# Tuning a nanobody against a bacterial DUF4286 protein

The target was a bacterial DUF4286 domain-containing protein: MIGGVVLYVVSCAFTDPAVAEAWVAWLRDGHLAEVCAAGARDAQVFRIDGDALRYDVHYRFGSRAAFERYLAEAAPRLRAEGLRRFPTALGLTYTRWVGEPVARVP

The starting nanobody was: QVQLVESGGGLVQAGGSLRLSCAASGSTSSIVTMGWYRQAPGKERELVAAIVPLLDFTYYADSVKGRFTISRDNAKNTVYLQMNSLKPEDTAVYYCAALLANAKEPYWGQGTQVTVSS

A model of the two together, with the target as the first chain:
Amino acid sequence: MIGGVVLYVVSCAFTDPAVAEAWVAWLRDGHLAEVCAAGARDAQVFRIDGDALRYDVHYRFGSRAAFERYLAEAAPRLRAEGLRRFPTALGLTYTRWVGEPVARVP
Amino acid sequence: QVQLVESGGGLVQAGGSLRLSCAASGSTSSIVTMGWYRQAPGKERELVAAIVPLLDFTYYADSVKGRFTISRDNAKNTVYLQMNSLKPEDTAVYYCAALLANAKEPYWGQGTQVTVSS
Repeated sequence: MIGGVVLYVVSCAFTDPAVAEAWVAWLRDGHLAEVCAAGARDAQVFRIDGDALRYDVHYRFGSRAAFERYLAEAAPRLRAEGLRRFPTALGLTYTRWVGEPVARVP
Repeated sequence: QVQLVESGGGLVQAGGSLRLSCAASGSTSSIVTMGWYRQAPGKERELVAAIVPLLDFTYYADSVKGRFTISRDNAKNTVYLQMNSLKPEDTAVYYCAALLANAKEPYWGQGTQVTVSS
């Protein structure tokens, strides 16, 4: 099945390694589960290779409708909670993107 | 501007202990993180321990967990690194570091040598 699934990526770059570690711990210890309770089927955190301290969180939603419900109903609260705990002045820079599958090899 | 002054390094036998101190002065109200890095000859500087008071968070590298403890005296703008059960592999120059809000680079102390003999 190629269609239906939505990949939602939240990427964050850090200037402070200790803040990055705290952020990953916060994700692991609760926030990822909250996003899944709000409609994501799974979540995975990647440390991205390269010079920058950058992490991607990959969320998969089972449908565009599920993702759009998440954005409308849960995302404002969950994003606000994240920004309250980790203000961007601590050196965080967020980038977000959304994709759908177009090909797969089993 | 922030100035950092380390003290407490030296020569110690394996299994021994040392306590490093780092006193911060200047515009310290903007400090987000204070911590300790170390650099052994021929190796990259690595983060050893850090404290982020706003987040109520301490970090320790895996190689020092259970042996090292970072603490802070807010009244004196001083952080400490208590290093117990020292190993020859802990031999390095230890640098205090302070990261300010929105800073791209830490302020560094001059470094203090820790040498652990076998």

Residues are numbered sequentially along each chain, not by an antibody scheme. All structures were computed, so every effect on binding is a prediction rather than a measurement.

The site had two parts. One ran from the target's loop residues T15 and D16 into a helix bearing P17, A18, V19, E21, A22 and A25. The other comprised R85, F86, A89 and L90.

In the starting nanobody, CDR2 laid V52, L54, L55, F57 and Y59 across this largely nonpolar surface. From CDR1, V32 touched target L90 and T33 hydrogen-bonded to target D16. In CDR3, L99 rested against that same aspartate, while the backbones of N102 and A103 hydrogen-bonded to target A89 and T15, respectively. Each substitution was made on the working design, meaning the best one up to that point.

## F57L

Binder F57, in CDR2, lay against target E21 and A22 and was replaced by leucine. Predicted affinity was far lower, and the starting sequence remained the working design. The variant could not be placed reliably on the target. Leucine is still hydrophobic, so the likely loss was the reach and flat face of the ring.

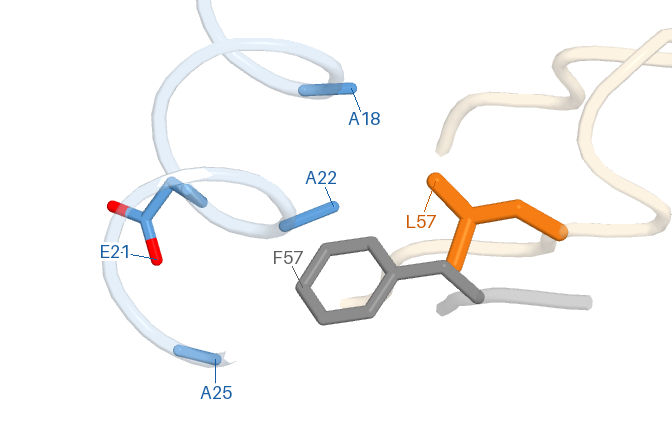
F57L is shown with the old side chain in gray, the new one in orange, and target A18, E21, A22 and A25 in blue. Only one of the repeated predictions is pictured each time, with dashes for its possible hydrogen bonds; the text follows the consensus of the predictions, so the two can differ.

## A50R

Arginine replaced binder A50, a CDR2 residue that only grazed target A18. The design ranked far worse and was dropped. No trustworthy binding geometry emerged, perhaps because a long, charged side chain had no room so near the start of the target helix.

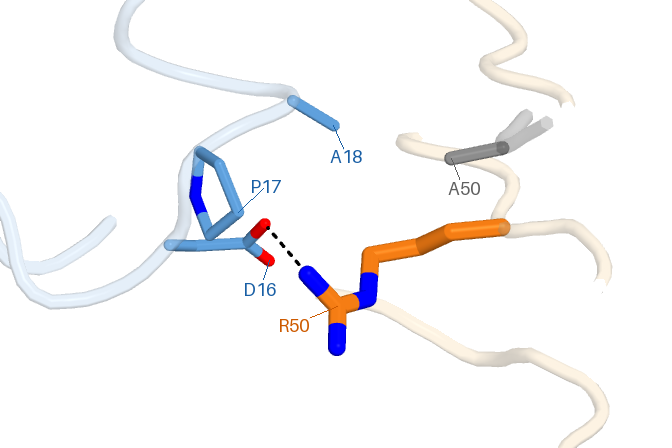
A50R is shown beside target D16, P17 and A18.

## A50L

The same alanine, with its marginal contact to target A18, was next changed to leucine. This was a much poorer predicted binder, so A50 stayed. The modelled complex was again uncertain. With charged and nonpolar replacements faring alike, bulk was the more plausible problem.

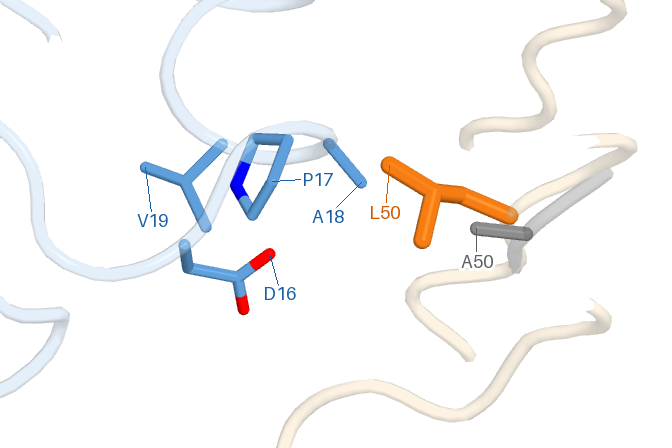
A50L is overlaid on the earlier design's pose, with target D16, P17, A18 and V19.

## L55F

Binder L55, in CDR2, sat in a hydrophobic patch formed by target V19, F86 and L90. Changing it to phenylalanine was predicted to diminish binding, and leucine was retained. The ring kept those partners and reached target A22 as well, but neighboring binder L54 lost its contact with L90. The larger side chain probably made room for itself at the expense of the loop's overall fit.

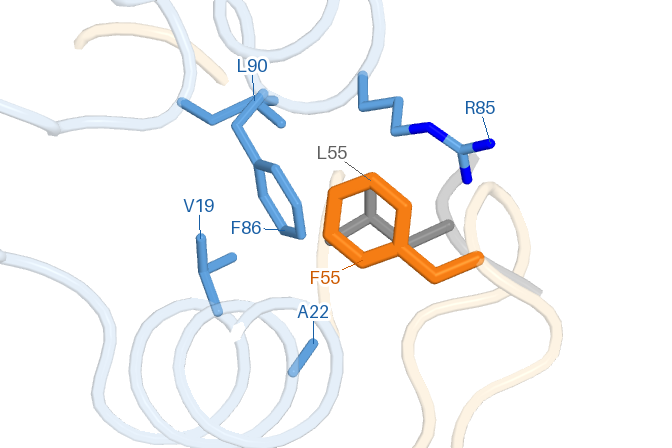
L55F is shown among target V19, A22, R85, F86 and L90.

## E105S

Serine replaced binder E105, a CDR3 residue with no persistent contact to the target. The design ranked better and became the working design. Serine made no lasting contact either, so the interface did not explain the gain. Removing a negative charge might help near a site bearing D16 and E21, or might alter the shape of CDR3, but both ideas are conjecture.

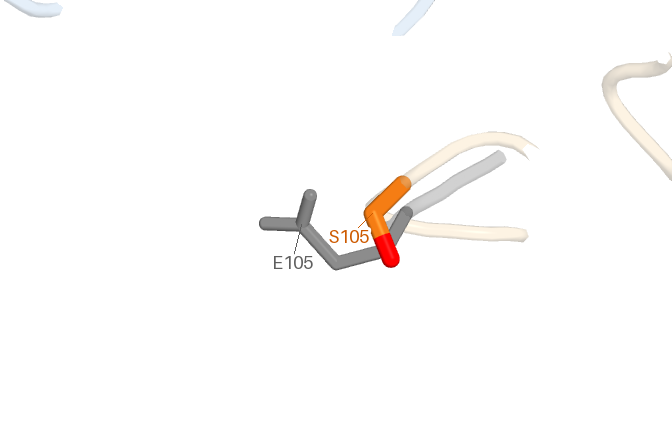
E105S is shown with no target residue close enough to be drawn.

## V32F

In CDR1, binder V32 leaned on target L90 and was exchanged for phenylalanine. Predicted affinity was lower than for the E105S working design, which was kept. The ring touched target D16 and V19 as well as L90, and binder T33 gained packing against D16. A broader footprint was therefore not enough, possibly because the ring crowded the site or shielded the aspartate from water.

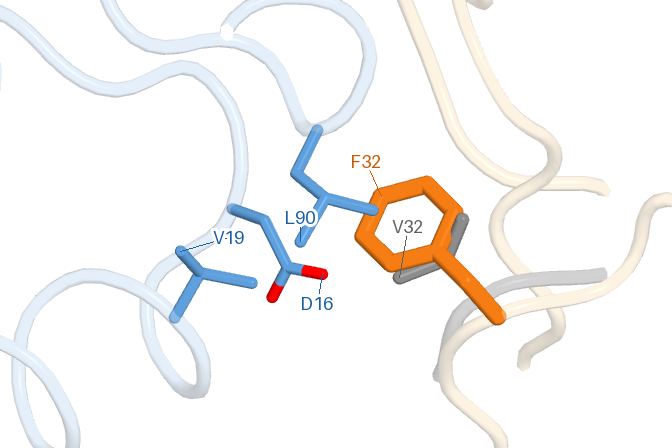
V32F is shown with target D16, V19 and L90.

## F57V

Valine took the place of binder F57, the ring covering target E21 and A22. This design ranked far worse and was set aside. It had no dependable placement on the target. Together with the leucine result, this suggested that a smaller aliphatic group could not cover the helix face as the ring did.

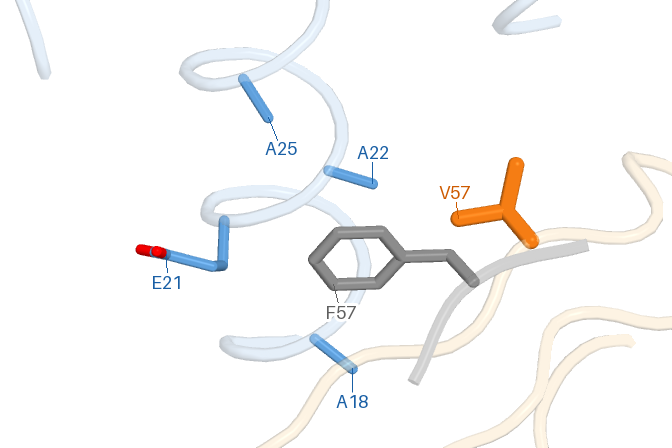
F57V is shown against target A18, E21, A22 and A25.

## L55V

Binder L55 was shortened to valine where it met target V19, F86 and L90. The substitution was predicted to diminish binding sharply and was not kept. The complex was too uncertain for contacts to be read. Valine branches close to the backbone and probably fell short of the patch, whereas phenylalanine had apparently been too bulky.

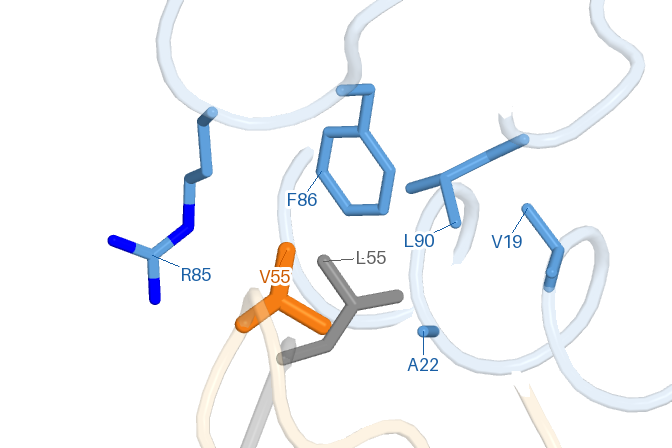
L55V is shown with target V19, A22, R85, F86 and L90.

## L99I+A101I

Two CDR3 residues became isoleucine: L99, which rested against target D16, and A101, which just brushed target A89. Predicted affinity was higher, and both joined E105S in the working design.

I99 still lay against D16, and I101 now made solid contact with A89, while binder N102 lost its packing there but kept its backbone hydrogen bond. Better coverage of A89 by a larger nonpolar side chain was a plausible reason, but neither substitution was tested alone, so the credit belongs to the pair.

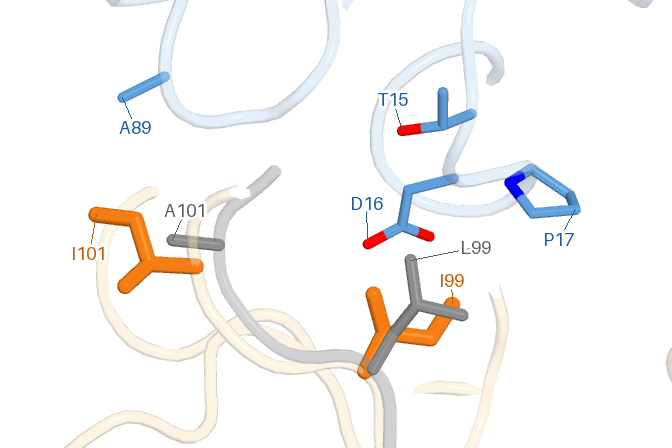
L99I+A101I is shown with target T15, D16, P17 and A89.

## K104N

Binder K104, in CDR3, made only glancing contact with target T15 and was changed to asparagine. The design ranked about the same, so lysine stayed. Asparagine was just as peripheral to T15, suggesting that neither length nor charge mattered much at this edge.

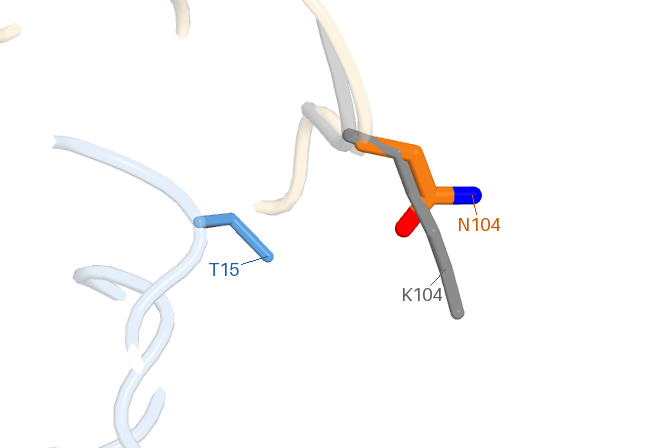
K104N is shown near target T15.

## T33S

Serine replaced binder T33, the CDR1 residue hydrogen-bonded to target D16. Predicted affinity was essentially unchanged, and the working design kept threonine. Serine preserved the bond to D16, although the backbone bond between binder N102 and target A89 was lost. The hydroxyl, common to both residues, seemed to matter more than threonine's methyl group.

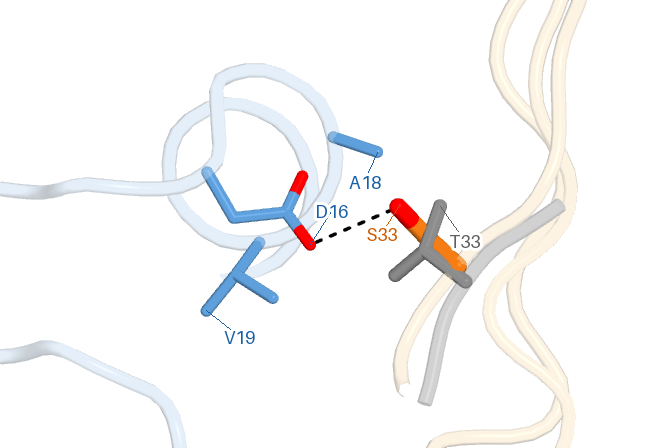
T33S is shown with target D16, A18 and V19.

## L55H+Y59L

This design combined two CDR2 substitutions: histidine for L55, which contacted target V19, F86 and L90, and leucine for Y59, which lay along target E21. It was a far poorer predicted binder and was discarded. No reliable arrangement of the complex was found. A polar ring in the hydrophobic patch and the loss of an aromatic at E21 could each have contributed.

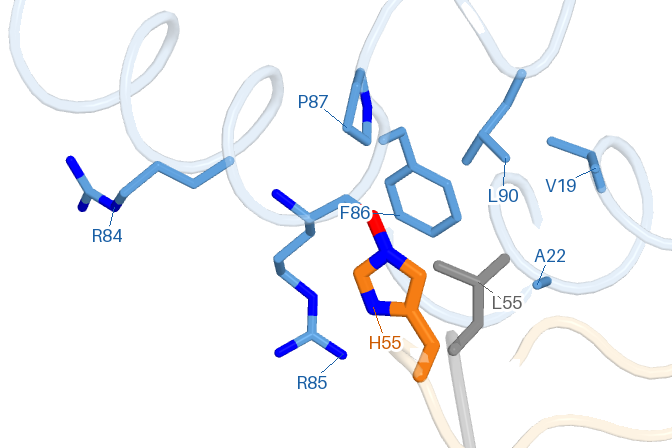
The L55H substitution is shown with target V19, A22, R84, R85, F86, P87 and L90.

## L55N+F57L

Binder L55, on the target's V19, F86 and L90 patch, became asparagine, while F57, over target E21 and A22, became leucine. Predicted affinity was much lower, and neither was carried forward. The nanobody's position was left unresolved. F57L had been very costly by itself in the starting design, so any added penalty from asparagine could not be judged, although an amide is generally a poor match for a nonpolar surface.

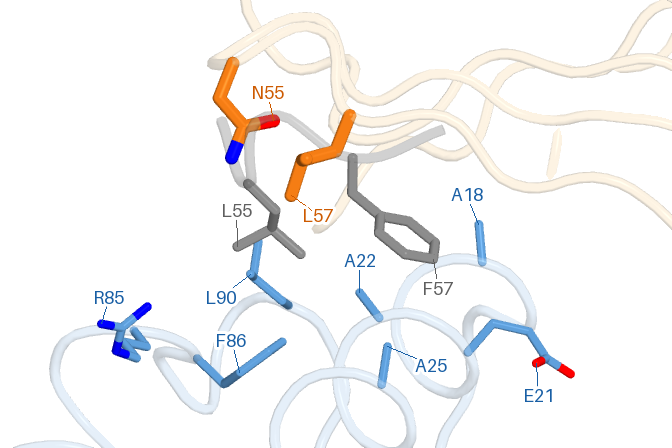
L55N+F57L is overlaid on the earlier design's pose, with target A18, E21, A22, A25, R85, F86 and L90.

## Y59K

Lysine was substituted for binder Y59, the tyrosine lying along target E21. The design ranked far worse, leaving the working design as it was. Lysine kept the contact and even formed a salt bridge with E21, but in CDR3 both the I101 contact and the N102 backbone bond to target A89 disappeared. An exposed salt bridge often yields little, since water already solvates both charges, and losing the ring may have shifted how the whole nanobody sat.

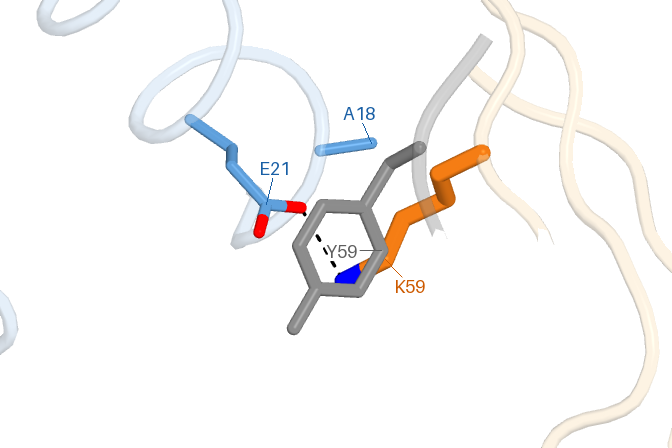
Y59K is shown with target A18 and E21.

## N102A

Binder N102, whose backbone was hydrogen-bonded to that of target A89, was trimmed to alanine. Predicted binding hardly moved, and asparagine was retained. Alanine made the same bond, as one might expect of a main-chain interaction that needs no help from the side-chain amide.

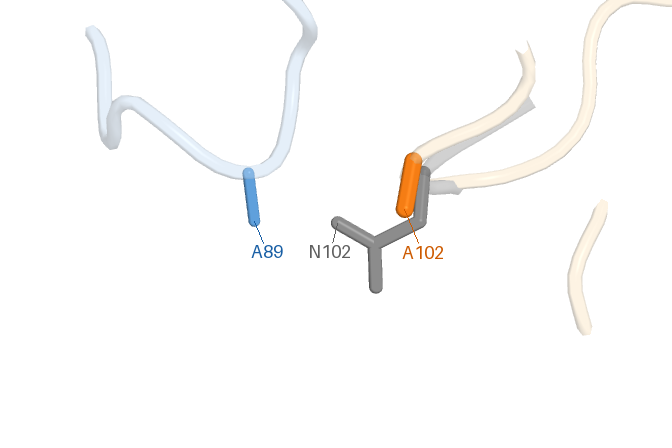
N102A is shown beside target A89.

## Y59V

Binder Y59, in contact with target E21, was changed to valine. The result was a poorer predicted binder and was not adopted. Valine touched target A18 as well as E21, and binder F57 gained a contact with target A25. These additions apparently did not compensate for the broad surface that tyrosine offered the glutamate side chain.

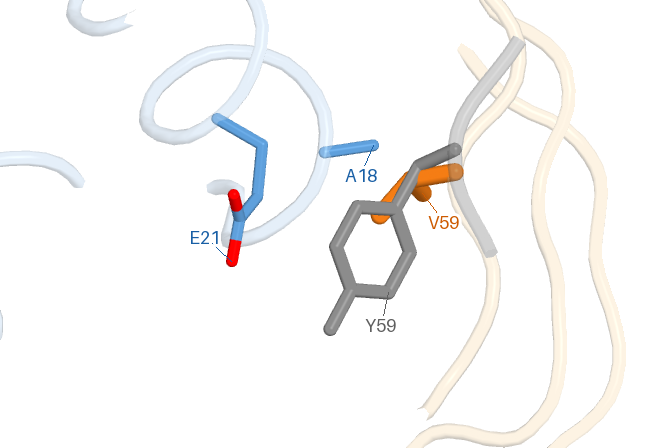
Y59V is shown next to target A18 and E21.

## I99H

Histidine replaced binder I99, the CDR3 residue resting on target D16. The substitution was predicted to boost binding and entered the working design alongside A101I and E105S. H99 kept the D16 contact and added a hydrogen bond to the backbone of target T15, while binder N102 regained its packing against target A89. Histidine probably suited this polar loop because it could both pack and hydrogen-bond, whereas leucine and isoleucine side chains could only pack.

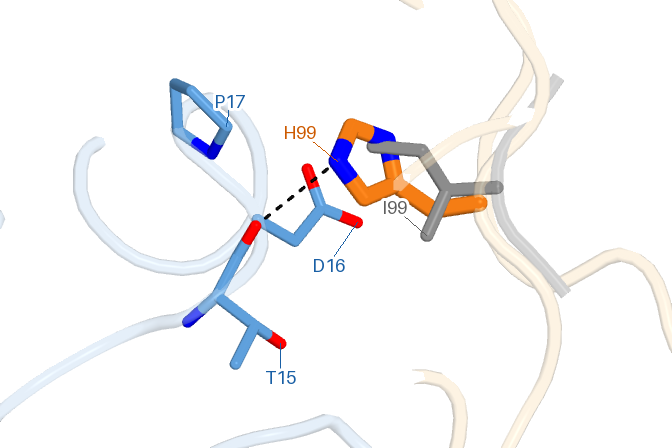
I99H is shown with target T15, D16 and P17.

## Y59L

Leucine was substituted, this time alone, for binder Y59 beside target E21. The design ranked worse, and tyrosine stayed. Like valine, leucine contacted target A18 and E21, but here the binder's framework residue L47 lost its contact with target P17. Since lysine, valine and leucine had all fallen short, the position seemed to favor tyrosine's flat ring, though a role for its hydroxyl could not be excluded.

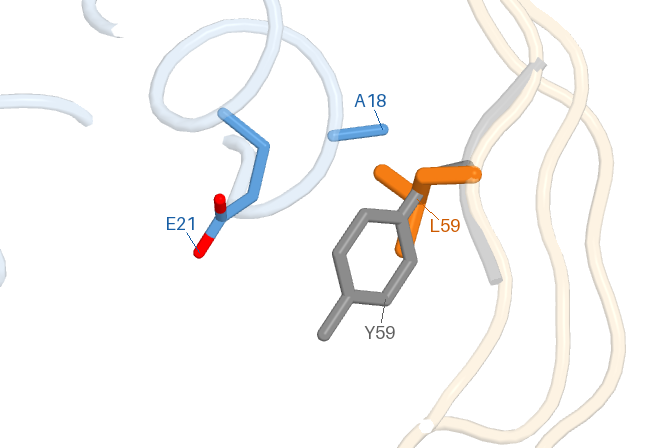
Y59L is shown alongside target A18 and E21.

## The best design: L99H+A101I+E105S

The best design overall was: QVQLVESGGGLVQAGGSLRLSCAASGSTSSIVTMGWYRQAPGKERELVAAIVPLLDFTYYADSVKGRFTISRDNAKNTVYLQMNSLKPEDTAVYYCAAHLINAKSPYWGQGTQVTVSS

It ranked far better than the starting nanobody, and its interface was modelled with confidence. All three substitutions lay in CDR3, with position 99 reaching histidine by way of isoleucine. The original CDR1 and CDR2 contacts were preserved, and framework L47 rested against target P17.

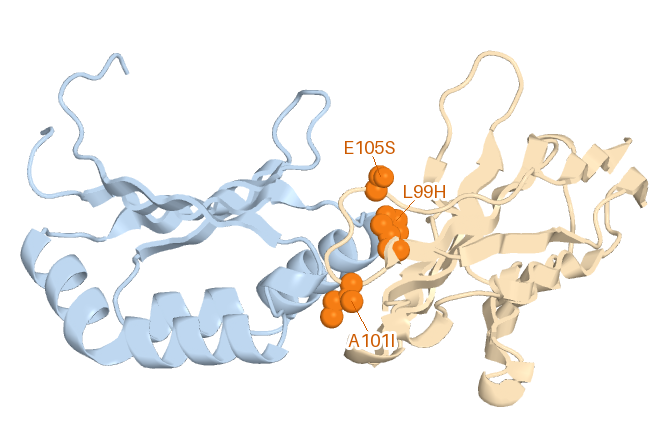
The whole final complex is shown with the target in pale blue, the binder in pale orange, and the side chains of L99H, A101I and E105S as orange spheres.

## What this target wants from a binder

The predictions favored a closely fitted CDR2: leucine at binder position 55 for the target's V19, F86 and L90 patch, aromatic rings at 57 and 59 along the helix around E21, and a small residue at 50. A modest valine at 32 was preferred to phenylalanine beside target L90.

At the target's T15 and D16 loop, they favored hydrogen-bonding partners, namely a hydroxyl at binder position 33 and histidine at 99, accompanied by the backbone of 103. Target A89 was met by the backbone of 102 and by isoleucine at 101, whose benefit was seen only as part of a pair. Serine was preferred to glutamate at 105 for no evident structural reason, while the side chains at 102 and 104 seemed to matter little.

The changes to avoid, on these predictions, were added bulk at binder positions 32 and 50, resizing the leucine at 55, and removing the rings at 57 or 59, even in exchange for a salt bridge. Extra contacts alone did not ensure higher predicted affinity, particularly when others were lost elsewhere in the interface.